Engineer: The target is an HNH endonuclease from Lactobacillales: MTAQLSRQRVQILTQPVVPLALHYLNPRTIMGPAAWQKLKTTYRQKAQHHCMICGRYVPHRPGDWLELHEQYAYDFKNLIQSLTGYVAICHDCHLYIHQGLLGIQLQQGRITAARAQQIIAKGDALLKQFNLQKITYPSRQLFESPNWQLAFGGKLYSSQI

The starting design is a 63-residue minibinder: GLEELKKEILREIEKVEQMIEYYFESADKGDEEEDDDSGDPISDLAYEYDSLYHLLSMVEEEL

A model of the two together, with the target as the first chain:
């Protein structure tokens, strides 16, 4: 069960960007840093320090640890982003999800062009292997709607005016 | 209109880029003992950057 790839694991890479209205409204902010830290420890241990997407073994060391990432389901009809779980993932998979941050690190010389290309190629190959595509918003109006709500802990949260 | 929205999005993108650059410059001066958990601010910035660029892309398709 350890480092095996699966469609379900790789599907984590398909999550769309967070809606604008929910930008700073997320489980990390609601539960606070102490609770978030406990989740990081828990999920790193559950994963036995393997990335939940690609299976890479990442024992905690300077500069290399598993990131805790939220998993969401999106209801584009009702504008609800629902927390469905947490995953511990390596920096490469995290940067594949956050390609803007990858681009800034490349621009600043913090990552080589070769490593940036490897990160992109790895994520693209994983999606292709399982015939997966990133989820996209149906329209700009839906993406920027102020009416999105976060479903977390049995409650619905809305962004404040 | 759309041209004003585009200008606002670009301003916000520039602000986020500067905050990310500042974060990494500060991390370069940090202790070896720095906790990886201090990366929560960078995660929020990464989400914001991704969302703003997605919005910009959609606006540009409409222009």
């Amino acid at each position: 069960m350890t480092a095996q790839l699966s469609r379900q694991r790789v599907q984590i890479l398909t999550q769309p960007v967070v809606p604008l209205a929910l930008h700073y409204l997320n489980p990390r902010t609601i539960m606070g840093p102490a609770a978030w830290q406990k989740l990081k420890t828990t999920y790193r241990q559950k994963a036995q320090h393997h990335c939940m997407i690609c299976g890479r073994y990442v024992p905690h060391r300077p500069g290399d640890w598993l990131e805790l990432h939220e998993q969401y389901a999106y209801d584009f009809k009702n504008l609800i982003q629902s927390l469905t779980g947490y995953v511990a993932i390596c920096h490469d998979c995290h940067l594949y999800i956050h390609q803007g941050l990858l681009g800034i690190q490349l621009q600043q010389g913090r990552i080589t062009a070769a490593r940036a290309q490897q990160i992109i190629a790895k994520g693209d190959a994983l999606l292709k292997q399982f015939n997966l595509q990133k989820i996209t918003y149906p329209s700009r109006q839906l993406f920027e709607s102020p009416n999105w709500q976060l479903a977390f802990g049995g409650k619905l949260y809305s962004s404040q005016i | 209109g759309l041209e004003e929205l585009k200008k606002e999005i670009l301003r916000e993108i520039e602000k986020v880029e500067q905050m990310i650059e500042y974060y990494f410059e500060s991390a370069d001066k940090g202790d070896e003992e720095e906790d990886d958990d201090s990366g929560d601010p960078i995660s929020d910035l990464a989400y914001e950057y991704d969302s703003l660029y997605h919005l910009l892309s959609m606006v540009e398709e409409e222009l």

What does the site look like?

Analyst: Binder helix 1 lies against the target's Leu101, Ile104 and Gln108. Helix 2 runs from the target's basic Lys40 and Arg44, past His98, to Arg140 and Phe143. All structures and outcomes here are predictions, untested by experiment.

Engineer: Binder Tyr47 rests against target Val18, Arg28 and His98 and hydrogen-bonds to His69 and Glu70. Does Y47S weaken binding?

Analyst: No, it greatly strengthens predicted binding, and this becomes the template, the best design so far. Serine makes little contact, but binder Ser43 and Asp44 gain hydrogen bonds to target His94 and Asn26. Removing the bulky ring may let the helix settle better.

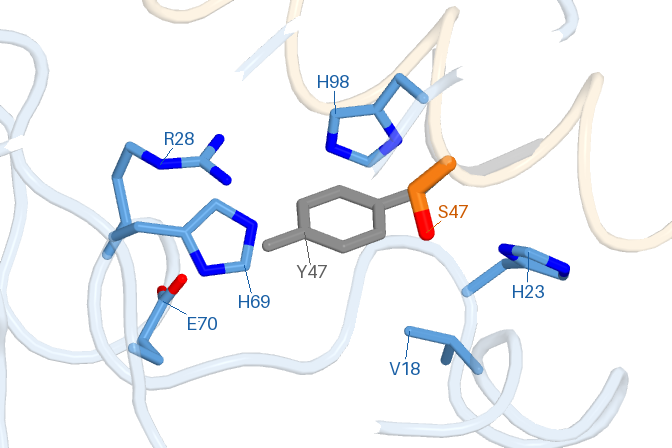
Y47S near target Val18, His69, Glu70 and His98, with the old side chain gray, the new one orange and target residues blue. Here and below, any dashes link polar atoms that lie close in one sampled model; the text goes by what most predictions agree on, which may be fewer bonds.

Engineer: Binder Ser43 hydrogen-bonds to target His94, and binder Ser51 to target His23 and the Val18 backbone. Could S43G with S51T give a tighter hold?

Analyst: No, the predicted hold is looser. The bonds to His94 and His23 disappear, although threonine reaches target Leu20 and Phe143. Glycine may also destabilize the helix, but either change could be responsible.

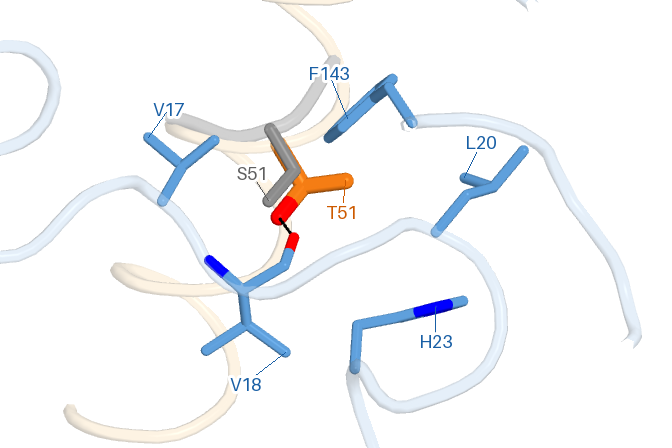
S51T beside target Val18, Leu20, His23 and Phe143.

Engineer: Binder Asp37 only grazes target Gln37 and Lys40, while Ser51 has those same bonds. Should D37T with S51Y be avoided?

Analyst: Yes, computed binding drops. Tyrosine lies against target Pro19, Leu20, His23 and Phe143 without serine's hydrogen bonds, and binder Asp40 loses its bonds to target Trp36 and Lys40. Crowding by the ring is plausible, though not isolated.

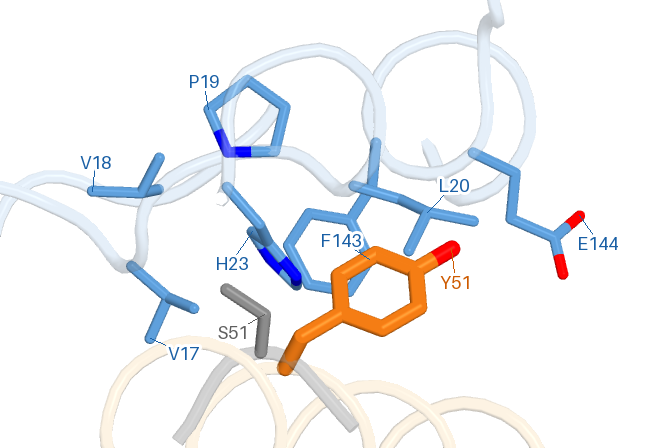
S51Y among target Pro19, Leu20, His23 and Phe143.

Engineer: Binder Leu5 just brushes target Arg140. Following L5I, how does the binder compare with the template?

Analyst: It is predicted to bind comparably. Isoleucine is equally peripheral, which probably explains why. The template keeps leucine.

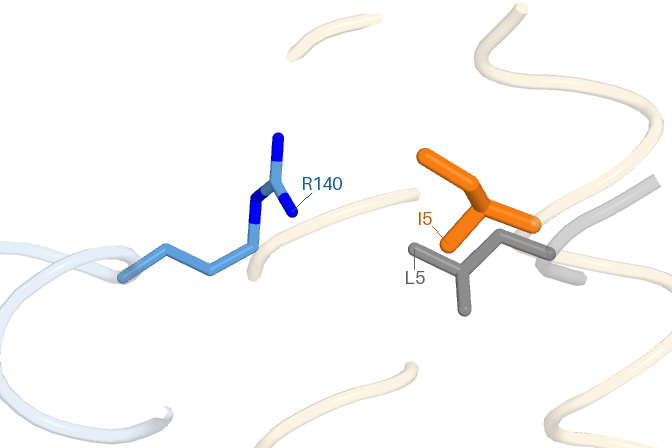
L5I near target Arg140.

Engineer: Binder Leu55 contacts target Leu20, Arg140, Phe143 and Glu144, and binder Met58 meets target Ser139, Arg140 and Phe143. Does L55K with M58Q weaken binding?

Analyst: Yes, in the prediction it does. Lysine retains Leu20 and Glu144, and glutamine retains Arg140, but neither holds Phe143. The polar pair probably covers this aromatic patch less well.

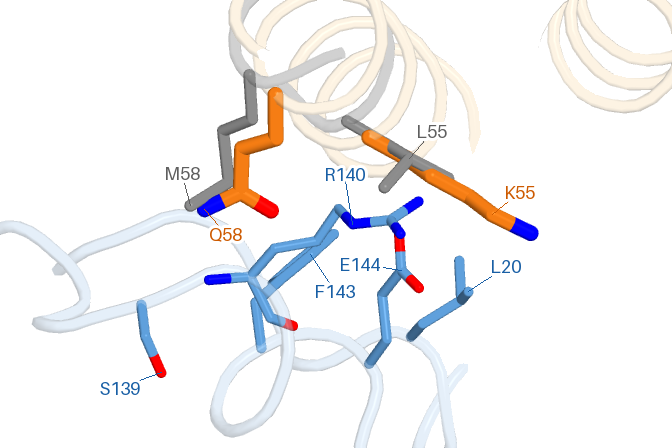
L55K and M58Q facing target Leu20, Arg140, Phe143 and Glu144.

Engineer: Binder Asp35 hardly reaches target His60 and Trp65. Could D35Y tighten the hold?

Analyst: No, the modelled hold stays similar. The new residue meets target Arg61 and Pro62 and makes a backbone hydrogen bond to His60, but these contacts bring no evident benefit.

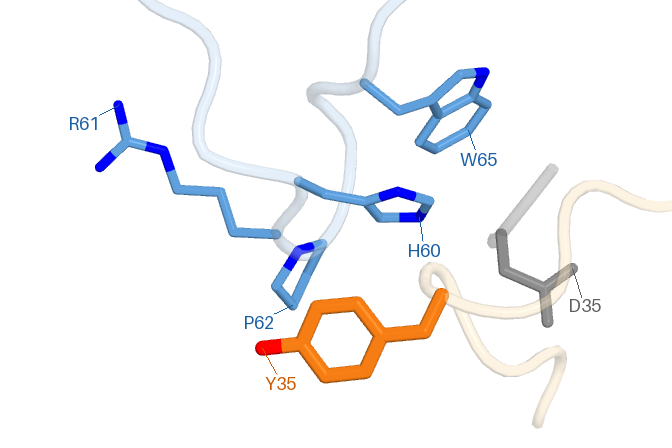
D35Y beside target His60, Arg61, Pro62 and Trp65.

Engineer: Binder Val59 skims target Arg140. Should V59L be avoided?

Analyst: Not necessarily; it's predicted to be neutral. Leucine leans more fully on Arg140, while binder Asp40 loses its hydrogen bond to target Trp36, perhaps offsetting that. Valine stays.

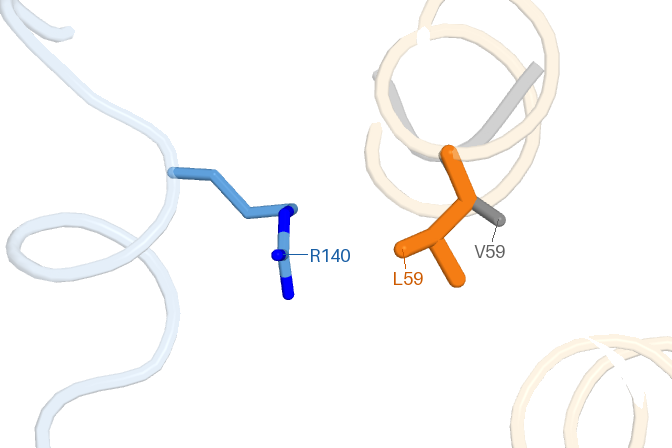
V59L next to target Arg140.

Engineer: Binder Glu21 makes only slight contact with target Gln108. Following E21I, how does the binder compare?

Analyst: It is expected to bind better, and becomes the template. Isoleucine sits against Gln108, and binder Val59 gains contact with target Arg140. A nonpolar side chain may fit the glutamine's flank better than a flexible acid does.

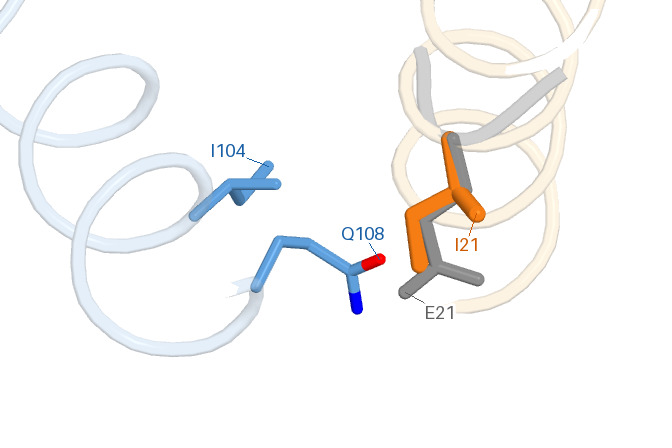
E21I near target Ile104 and Gln108.

Engineer: Binder Ile20 rests on target Ile104, and binder Ser47 lightly touches target Val18, His23 and His98. Does I20K with S47A weaken binding?

Analyst: Yes, predicted binding falls sharply. Alanine contacts Val18, but the binder shifts and helix 1 loses contacts with target Leu101, Ile104 and Gln108. Lysine ends up near target Arg110, so repulsion and lost nonpolar packing are likely causes, though this step doesn't separate the changes.

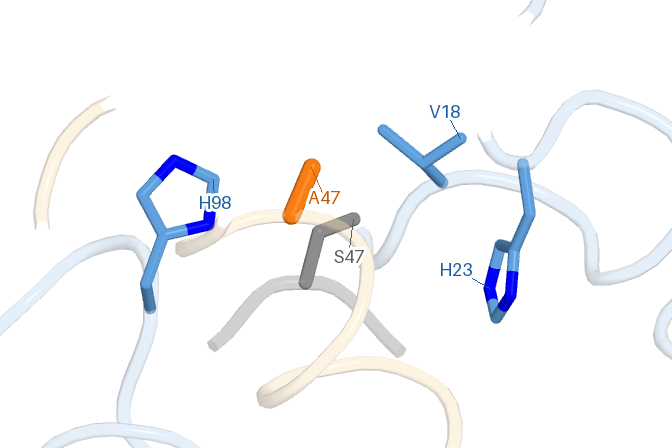
S47A near target Val18, His23 and His98.

Engineer: Binder Asp36 touches target Trp65 and has a backbone hydrogen bond to Lys40, while binder Ser38 has no stable partner. Could D36L with S38Q give a tighter hold?

Analyst: No, the computed hold is much the same. Neither new residue keeps a lasting contact, suggesting that Asp36 contributes little in this template.

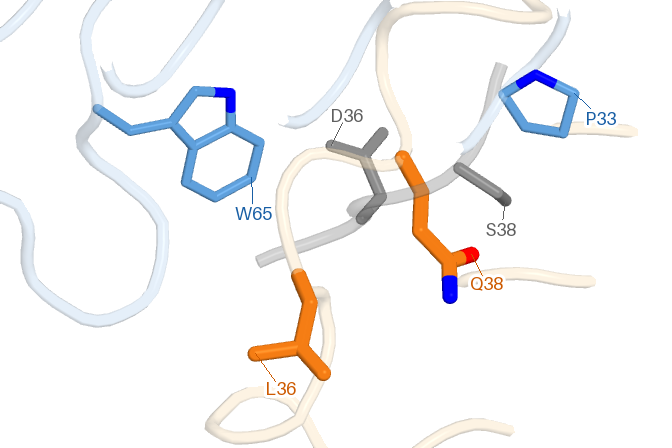
D36L and S38Q with target Pro33 and Trp65.

Engineer: Binder Phe24 lies against target Leu101, Gln105 and Arg110. Should F24Y be avoided?

Analyst: Not necessarily; the prediction is neutral. Tyrosine keeps that packing and trades a backbone hydrogen bond to Arg110 for a hydrogen bond to Gln105. The shared ring probably matters most, and phenylalanine stays.

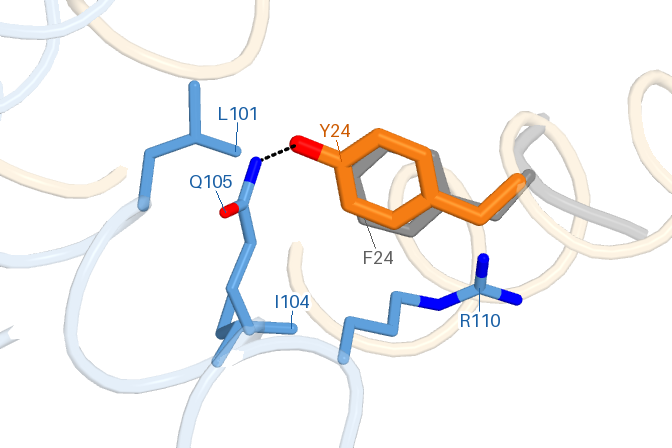
F24Y among target Leu101, Ile104, Gln105 and Arg110.

Engineer: Binder Asp35 grazes target Trp65, and binder Pro41 has no consistent contact. Following D35A with P41E, how does binding compare?

Analyst: It is predicted to be better, and both changes enter the template. Alanine nestles against Trp65, and glutamate forms a salt bridge with target Arg28. Binder Asp36 also gains one with target Lys40. Replacing proline might steady the helix, but neither change can take the credit alone.

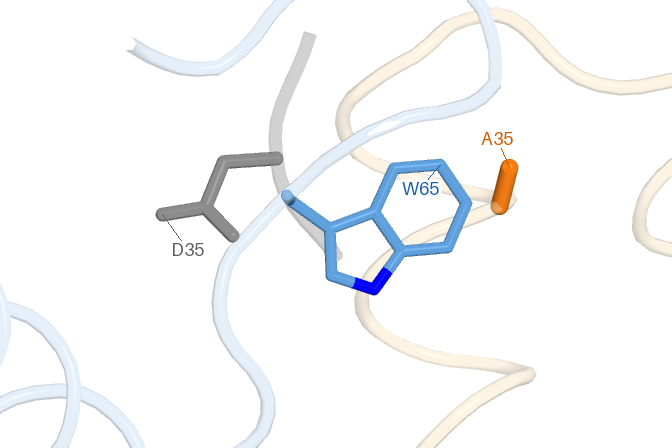
D35A beside target Trp65, with the old binder laid onto the new pose.

Engineer: Binder His54 contacts target Val17 and Phe143. Does H54Y weaken binding?

Analyst: No, modelled binding looks unaffected. Tyrosine keeps both contacts and adds target Tyr137, including a hydrogen bond to its backbone. Binder Leu55 and Met58 lose target Leu20 and Ser139 respectively, possibly cancelling the gain.

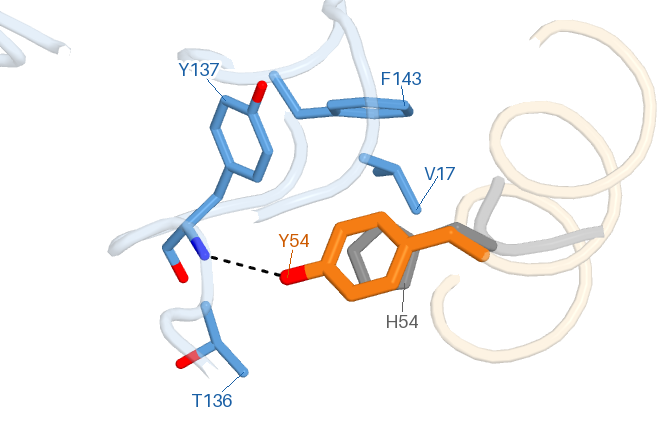
H54Y near target Val17, Tyr137 and Phe143.

Engineer: Binder Glu32 lies along target His60, Arg61 and Pro62. Could E32M tighten the hold?

Analyst: No, the expected hold stays similar. Methionine touches the same loop residues, so charge seems unimportant here.

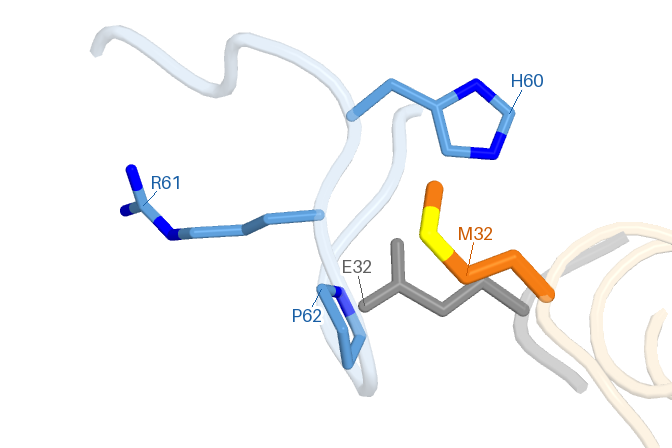
E32M along target His60, Arg61 and Pro62.

Engineer: Binder Asp40 hydrogen-bonds to target Trp36 and pairs with Lys40, while binder Tyr49 covers target Gly100 and Ile104. Should D40Y with Y49A be avoided?

Analyst: Yes, predicted binding drops. The new tyrosine finds no stable partner, alanine keeps only Gly100, and binder Phe24 loses target Leu101 and Ile104. Lost polar bonds, reduced packing or both could explain it.

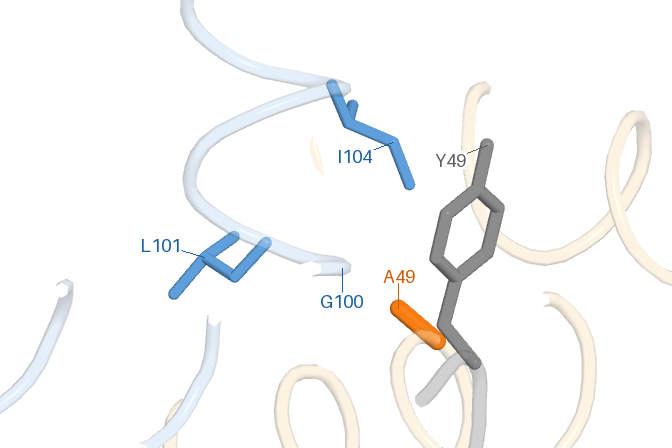
Y49A beside target Gly100, Leu101 and Ile104.

Engineer: Binder Leu5 brushes target Arg140, and binder Met58 rests on target Ser139 and Arg140. Following L5R with M58D, how does the binder compare?

Analyst: It binds comparably in the prediction, so the template stands. Arginine forms a salt bridge with target Glu144. Aspartate keeps Arg140 but sits near that same acid, so attraction and repulsion may balance.

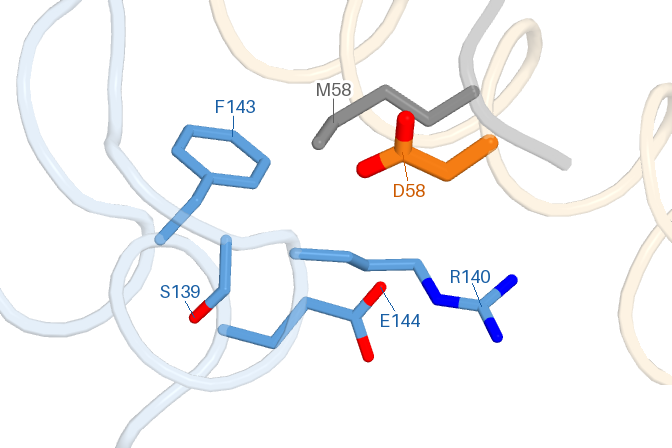
M58D near target Ser139, Arg140, Phe143 and Glu144.

Engineer: Which design ranks highest overall?

Analyst: The one carrying Y47S, E21I, D35A and P41E, with a confidently modelled interface and far better predicted binding than the start: GLEELKKEILREIEKVEQMIIYYFESADKGDEEEADDSGDEISDLASEYDSLYHLLSMVEEEL

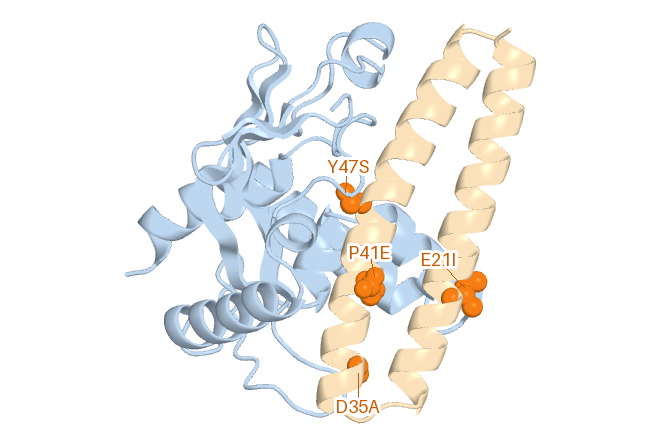
The whole final complex, with the target pale blue, the binder pale orange and side chains that differ from the start as orange spheres.

Engineer: What does this target want from a binder?

Analyst: The predictions most clearly favor a small serine over tyrosine at binder position 47, flanked by Ser43 and Ser51 hydrogen-bonding to the target. They favor nonpolar or aromatic side chains at 20, 21, 24 and 49 against the target helix around Ile104, and leucine at 55 by target Phe143. Acids at binder 40, 41 and 44 complement target Lys40 and Arg28, with alanine at 35 against target Trp65.

Binder positions 5, 32, 54 and 59 tolerate the alternatives tried. The predictions disfavor designs that put lysine at 20 or 55, enlarge Ser51, or remove Asp40 and Tyr49, though each of those warnings comes from paired changes.